# Fitting a minibinder to 6-carboxy-5,6,7,8-tetrahydropterin synthase

How does a small protein grip a surface that is both greasy and charged? This site on 6-carboxy-5,6,7,8-tetrahydropterin synthase mixes nonpolar side chains with acids and bases, mostly on helices. Covering the nonpolar ones releases water, but covering a charge is costly unless it finds a partner. All structures and outcomes here come from a computational model and remain unverified by experiment.

Target sequence: MTYLSTKTYGHEIGLSATFRQWRALSHCRLLHGYSLSFRFEFEADTLDDKNWVVDFGGLKELKAILEDTFDHKTVVAADDPELEWFHEAARRGVADIVVLPAVGCEKFAEHVYGIASKWLLTERLSPRCRLASVEVKEHGANSAIYRGTSRAAGQRDL

Starting 64-residue binder: GKYKYELKDKDGNIYTLEELKAKLKEYRALKDSGAKPSDELKKLVREMIFYAANGDDDLFEVLQ

The two are predicted to dock like this:
């Protein structure tokens, strides 16, 4: 028996992020931005002593984690050939950059899954509470879902 | 490559792993007691989580 609980940080939160797919031949090679939405599916086989999978009131630091990465950020792939230009833009005060291994809704979902899984570990909510998936929406029509392969939140991601 | 942390204390020195372990212990103890960790301590723990999730194996072990 598995219980699922969900938390959505919708587009109204205003996690406005700008990025580009530098390998793309389309307009996606240019900087473009979205107010991203994030949906977390938490799961547990047993509930805590308050009959919760997770305390929704305890999720403020998870929101802060999302804000650190996406709130008014320019998110740049670590292998982007223009990376030094982006660092110069930050030095000039016109961008606040975050460098990730890769960008795009699928990679953002994977990244956030990794962060949130480590957050569960930090809060000692795992292994009872696990993260089943993260969904990232760029707007109401397009999204990507990452589903982890770990059996318990305490397992090292590979 | 992997990320390696550069988390600095108030004097500008990079925290050692032992210092970060102590900060995490402080964070957890405050949360267990119902107290609110400072904004500075909360931010430090979020930064540790970021590095641990992005390939800093030493910080991942600290979070265990």
């Amino acid at each position: 028996m598995t219980y699922l609980s969900t938390k959505t940080y919708g587009h109204e939160i205003g996690l406005s992020a700008t990025f580009r797919q530098w390998r793309a031949l389309s307009h996606c090679r240019l900087l473009h931005g979205y107010s991203l939405s994030f949906r977390f599916e938490f799961e547990a086989d047993t509930l805590d002593d308050k009959n919760w999978v997770v305390d929704f009131g305890g999720l403020k630091e998870l929101k802060a984690i999302l804000e650190d990465t996406f709130d008014h950020k320019t998110v740049v792939a670590a292998d982007d050939p223009e990376l030094e230009w982006f660092h110069e833009a930050a030095r000039r005060g016109v961008a606040d950059i975050v460098v990730l291994p890769a960008v795009g809704c699928e990679k953002f979902a994977e990244h956030v899954y990794g962060i949130a899984s480590k957050w569960l570990l930090t809060e000692r909510l795992s292994p009872r509470c696990r993260l089943a998936s993260v969904e990232v929406k760029e707007h109401g029509a397009n999204s990507a879902i990452y589903r982890g392969t770990s059996r318990a939140a305490g397992q090292r991601d590979l | 490559g992997k990320y390696k942390y550069e988390l600095k204390d108030k004097d500008g020195n990079i925290y050692t792993l032992e210092e970060l372990k102590a900060k995490l212990k402080e964070y957890r103890a405050l949360k267990d007691s119902g107290a609110k960790p400072s904004d500075e301590l909360k931010k430090l723990v979020r930064e540790m989580i970021f590095y641990a999730a992005n390939g800093d194996d030493d910080l991942f072990e600290v979070l265990q």

Each mutant is built on, and compared with, the current lead, meaning the best design so far.

## The binder's opening loop

Q: Is Y5S predicted to harm or help the complex?

A: To help, and this mutant becomes the current lead. Neither tyrosine nor serine at this loop position touches the target steadily, so any effect is presumably indirect. The binder's Phe50 shifts from the target's His111 and Ile115 toward Thr69 and Val98, while the binder's Ile49 picks up the target's Ile65.

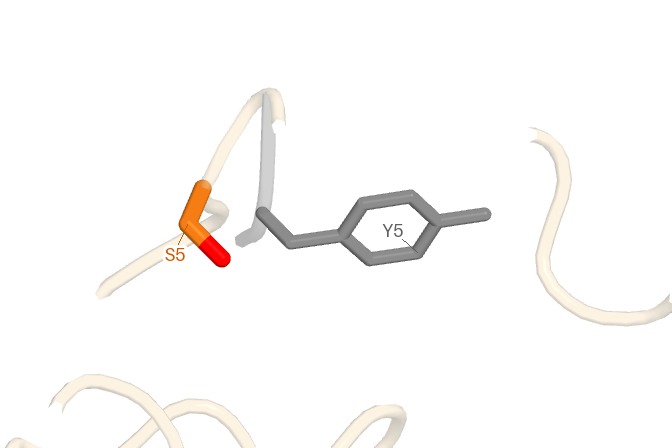
Y5S, with the old side chain in gray and the new in orange; target residues, blue in these close-ups, are too distant to appear. Only one of the repeated predictions is pictured each time, with dashes for its possible hydrogen bonds; a bond that most other predictions lack is treated as absent in the text.

## The acidic side of the site

Q: Does Y27W/R46Q/F50Q bind more tightly than the current lead in the model?

A: No, predicted binding is far weaker. In helix 1, Trp27 gives up tyrosine's hydrogen bond to the target's Glu123 and lies against Glu61. In helix 2, neutral Gln46 loses arginine's salt bridges to the target's Glu61 and Asp68, and polar Gln50 leaves the patch that phenylalanine covered. Any of these could contribute.

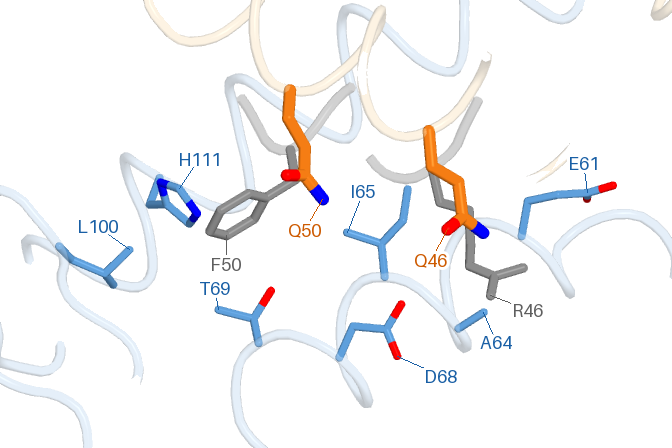
R46Q and F50Q beside target residues including Glu61, Ile65, Asp68 and Leu100.

Q: Would K31H/A53Q/L63E be expected to outcompete the current lead?

A: No, it would plausibly lose by a wide margin. The binder's His31 trades a salt bridge with the target's Glu123 for a backbone hydrogen bond. Gln53 hydrogen-bonds to the target's Lys118 but puts a polar group against Ile115, which may be costly. In helix 3, Glu63 loses leucine's faint contact. The blame cannot be divided.

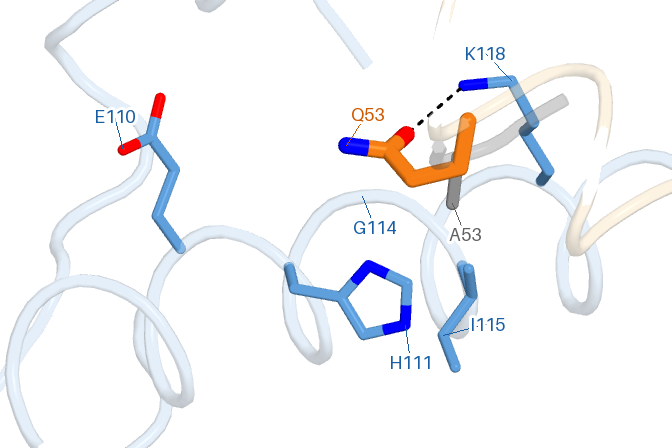
A53Q near the target's His111, Gly114, Ile115 and Lys118.

Q: Is the interaction likely to be reinforced by K31Q/K42L/R46S?

A: No, it is likely to be severely undermined, and the model cannot place this mutant reliably. The binder's Lys31 paired with the target's Glu123, Lys42 with Glu61, and Arg46 with Glu61 and Asp68. Removing these positive charges together probably leaves the acids poorly partnered.

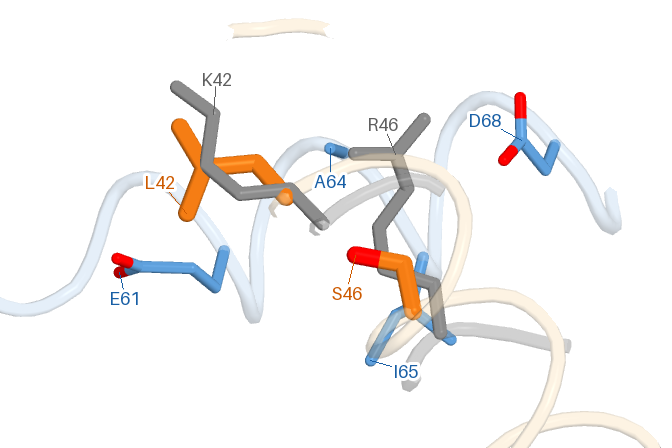
R46S and K42L with the target's Glu61, Ala64, Ile65 and Asp68.

## Around the target's strand and the binder's loops

Q: Should L7I/K31A/N54M prove harmful or helpful?

A: Helpful, by prediction, and it becomes the current lead. The binder's Ile7, like leucine before it, makes no lasting contact. Ala31 forfeits the salt bridge to the target's Glu123, so that pairing appears dispensable. Met54, in helix 2, loses asparagine's hydrogen bond to the target's Val99 backbone but still rests on Leu100, Pro101 and His111. A nonpolar side chain may suit that ledge, though its share of the gain is not isolated.

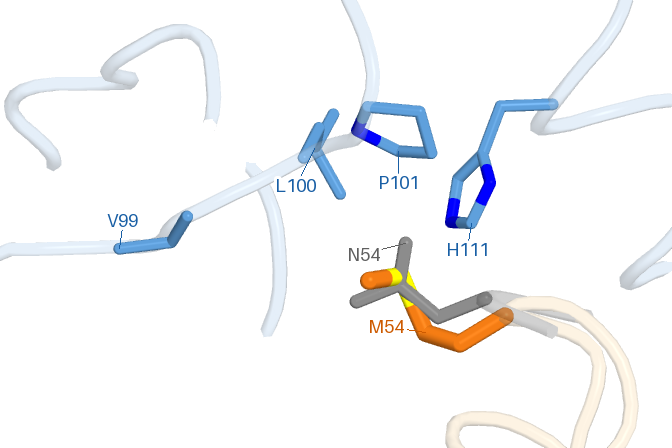
N54M beside the target's Val99, Leu100, Pro101 and His111.

Q: Is I14F/F50M/L59V predicted to bind more tightly than the current lead?

A: No, predicted binding is essentially unchanged, so the lead stays. Binder positions 14 and 59 have no stable target contact before or after. Met50 leans toward the target's Ile65 and Asp68, whereas phenylalanine covered Val98 and Leu100. The ring seems replaceable.

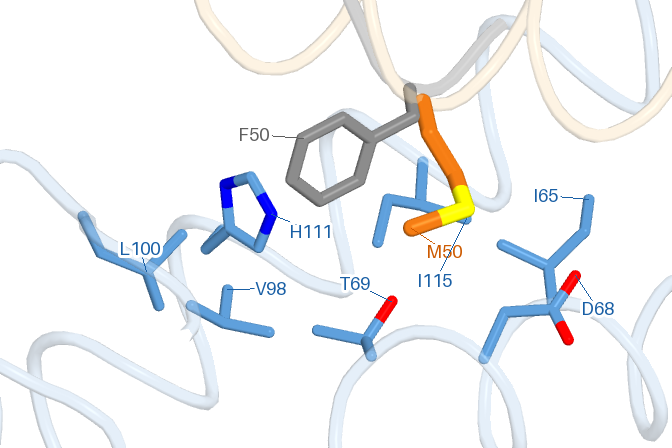
F50M among target residues including Ile65, Asp68, Val98 and Leu100.

Q: Would D56S outcompete the current lead in the model?

A: No, it would plausibly lose. Neither side chain at this binder loop position holds onto the target, and the only new contact is between the binder's Leu63 and the target's Lys118. The contacts do not explain the loss.

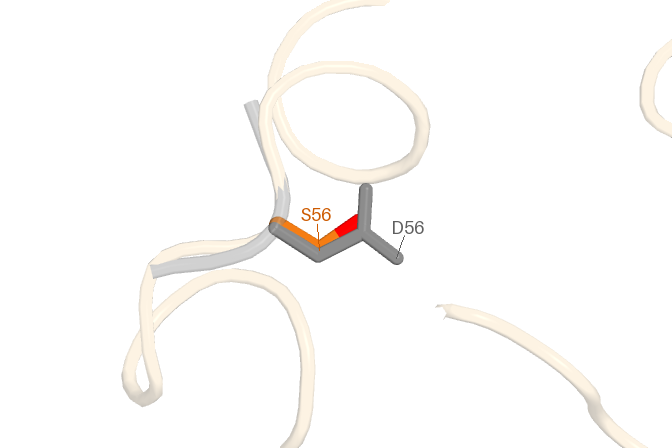
D56S, with no target residue near enough to draw.

Q: Is F50Y/A53I/F60D likely to strengthen the interaction?

A: No, it likely weakens it greatly, and no dependable complex emerges. Tyr50 adds a hydroxyl to a ring that lay on the target's Val98 and Leu100. Ile53 adds bulk where alanine met the target's Ile115. Asp60, in helix 3, removes the ring that covered the target's Lys118 and Leu121. Crowding and lost nonpolar contact are both possible causes.

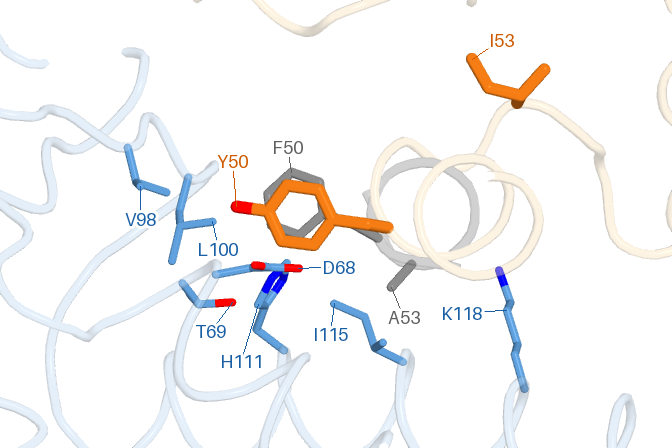
F50Y and A53I with target residues including Val98, Leu100, Ile115 and Lys118.

## Along binder helix 1

Q: Does the model find E19Q harmful or helpful?

A: Neither; it is roughly neutral and is not kept. Binder position 19 stays clear of the target as either acid or amide, so its charge probably matters little here.

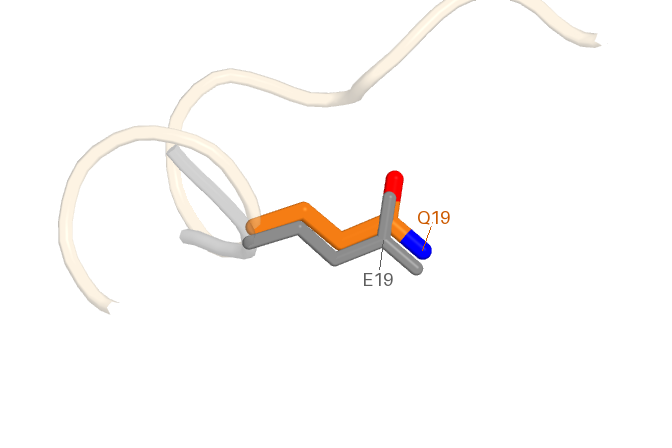
E19Q, with no target residue within drawing range.

Q: Is L24W expected to bind more tightly than the current lead?

A: No, much more weakly. The binder's Leu24 only grazes the target's Thr122, and tryptophan presses against it. Some contacts appear elsewhere, but the binder's Tyr27 stops packing against the target's Glu123, Arg28 loses its hydrogen bond to the Leu121 backbone, and Ile49 leaves Ile65. The large ring may wedge the binder out of position.

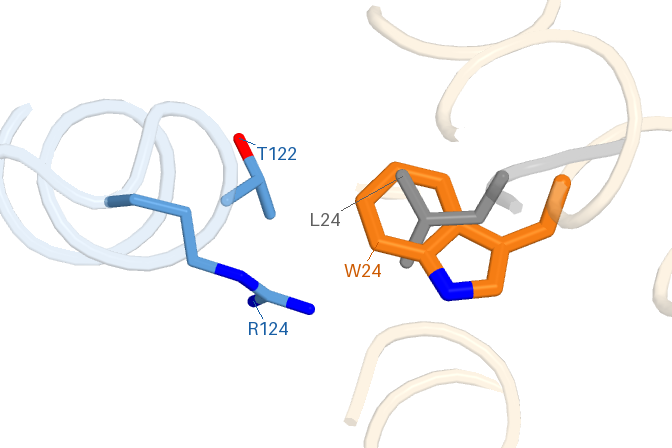
L24W next to the target's Thr122 and Arg124.

## The target's helices and adjoining loop

Q: Could D32I/I49Y/F60W be expected to outcompete the current lead?

A: No, it would plausibly lose badly, and its placement is uncertain. Ile32 removes the acid that paired with the target's Arg124. Tyr49 replaces an isoleucine nestled among the target's Ile65, Ile115, Lys118, Trp119 and Thr122, perhaps overfilling that space. Trp60 enlarges the ring beside the target's Lys118 and Leu121.

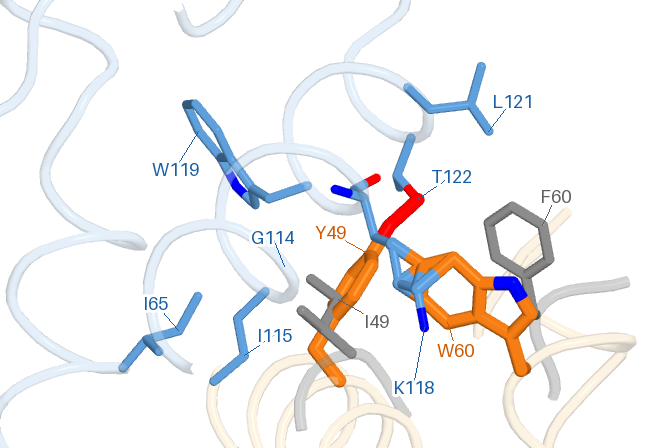
I49Y and F60W with target residues including Ile65, Ile115, Lys118, Trp119 and Leu121.

Q: Is the interaction likely to be reinforced by F60W alone?

A: No, it is likely undermined, though less than in the previous mutant. Tryptophan keeps phenylalanine's partners, the target's Lys118 and Leu121. However, the binder's Arg28 loses its hydrogen bond to the target's Leu121 backbone, Ile49 slips off Ile65, and Met54 leaves His111. Extra bulk seems to disturb the wider fit.

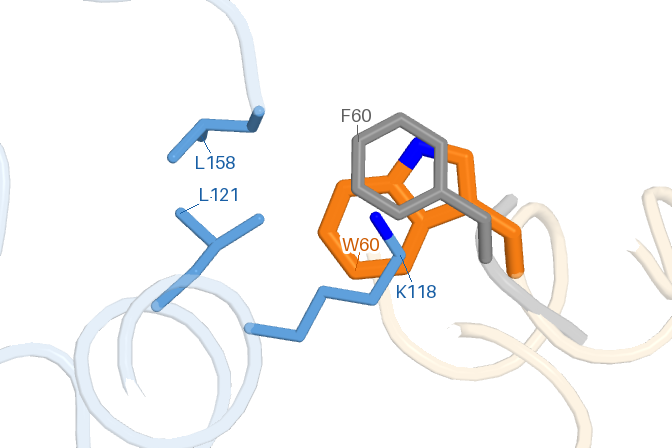
F60W beside the target's Lys118, Leu121 and Leu158.

Q: Is R46L/I49T/A52K predicted to hurt or help the complex?

A: To hurt it greatly, leaving no trustworthy binding arrangement. Leu46 cannot form salt bridges with the target's Glu61 and Asp68. Thr49 offers the nonpolar cluster a smaller, more polar side chain. Lys52 brings positive charge where alanine touched the target's Lys118. Each is a plausible liability, but none is tested alone.

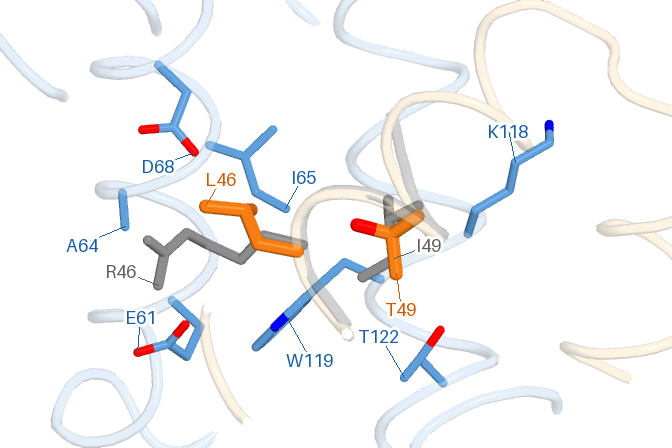
R46L and I49T laid onto the earlier design's pose, with target residues including Glu61, Asp68 and Trp119.

Q: Does F50V give tighter predicted binding than the current lead?

A: No, it is about the same, and phenylalanine stays. Valine gives up the target's Val98 and Leu100 and only brushes Ile65. The binder's Met54 also leaves its ledge, while Ala53 gains the target's Gly114. As with F50M, this suggests that position 50 needs no ring.

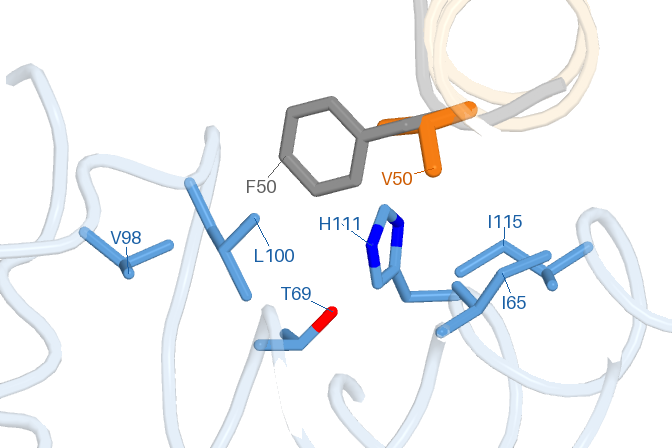
F50V amid target residues including Ile65, Val98 and Leu100.

Q: Would R46N/F60K/Q64D displace the current lead, according to the model?

A: No, it would plausibly fall far behind, with no convincing docked structure. Asn46 is too short and lacks the charge to replace arginine at the target's Glu61 and Asp68. Lys60 puts a like charge near the target's Lys118, and Asp64 replaces a terminal glutamine that skimmed the target's Leu121. Their effects cannot be separated.

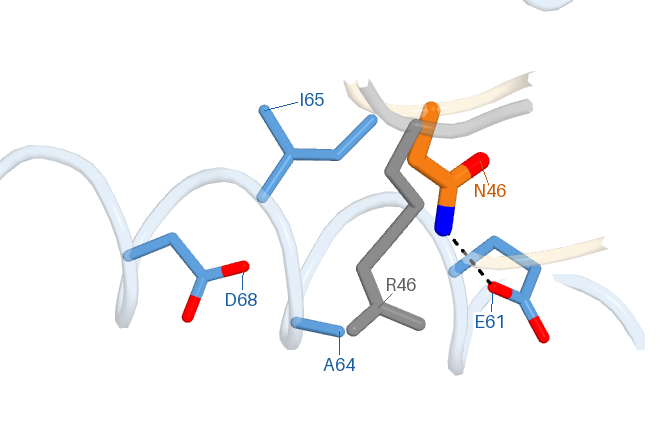
R46N with the target's Glu61, Ala64, Ile65 and Asp68.

Q: Is R28L likely to reinforce the interaction?

A: No, it likely undermines it severely, and the model finds no reliable fit. The binder's Arg28, in helix 1, lies against the target's Arg124, so removing its charge might seem attractive. But it also hydrogen-bonds to the target's backbone at Leu121 and Thr122, which leucine's side chain cannot do. Those bonds appear to outweigh any repulsion.

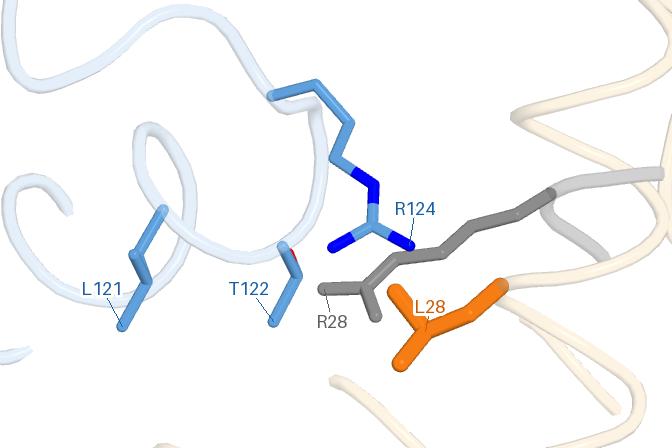
R28L near the target's Leu121, Thr122 and Arg124.

## What this target wants

The best design carries Y5S/L7I/K31A/N54M and is predicted to be far better than the starting binder.

Final sequence: GKYKSEIKDKDGNIYTLEELKAKLKEYRALADSGAKPSDELKKLVREMIFYAAMGDDDLFEVLQ

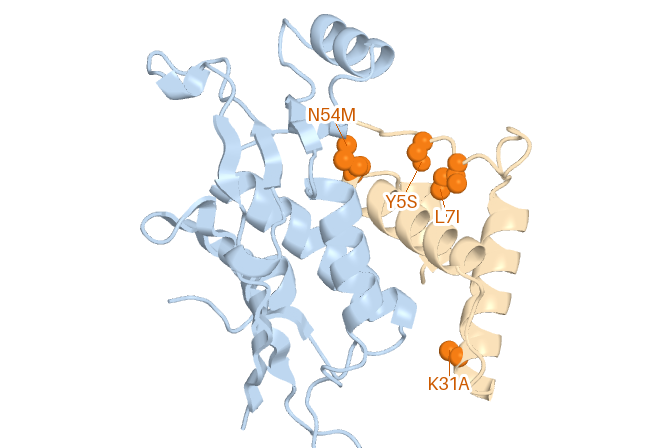
The final complex, with the target pale blue, the binder pale orange and side chains changed from the start as orange spheres.

The predictions favor a compact nonpolar center. The binder's Ile49 fits among the target's Ile65, Ile115 and Trp119, small Ala52 and Ala53 sit against Lys118 and Ile115, and Phe60 covers Lys118 and Leu121. Binder position 50 tolerates phenylalanine, methionine or valine. Met54 comes with a gain, although its ledge contacts may be optional.

Around that center, they favor matched polar partners. The binder's Arg28, bonding to the target's backbone, has the clearest support. Arg46 pairs with the target's Glu61 and Asp68, Tyr27 with Glu123, and Asp32 with Arg124. Mutants lacking any of these fare much worse, but always carry other substitutions too.

The predictions disfavor tryptophan at binder positions 24 and 60, leucine at 28 and serine at 56. Less certainly, they warn against stripping the charge that faces the target's acids, or putting bulky or charged side chains in the center.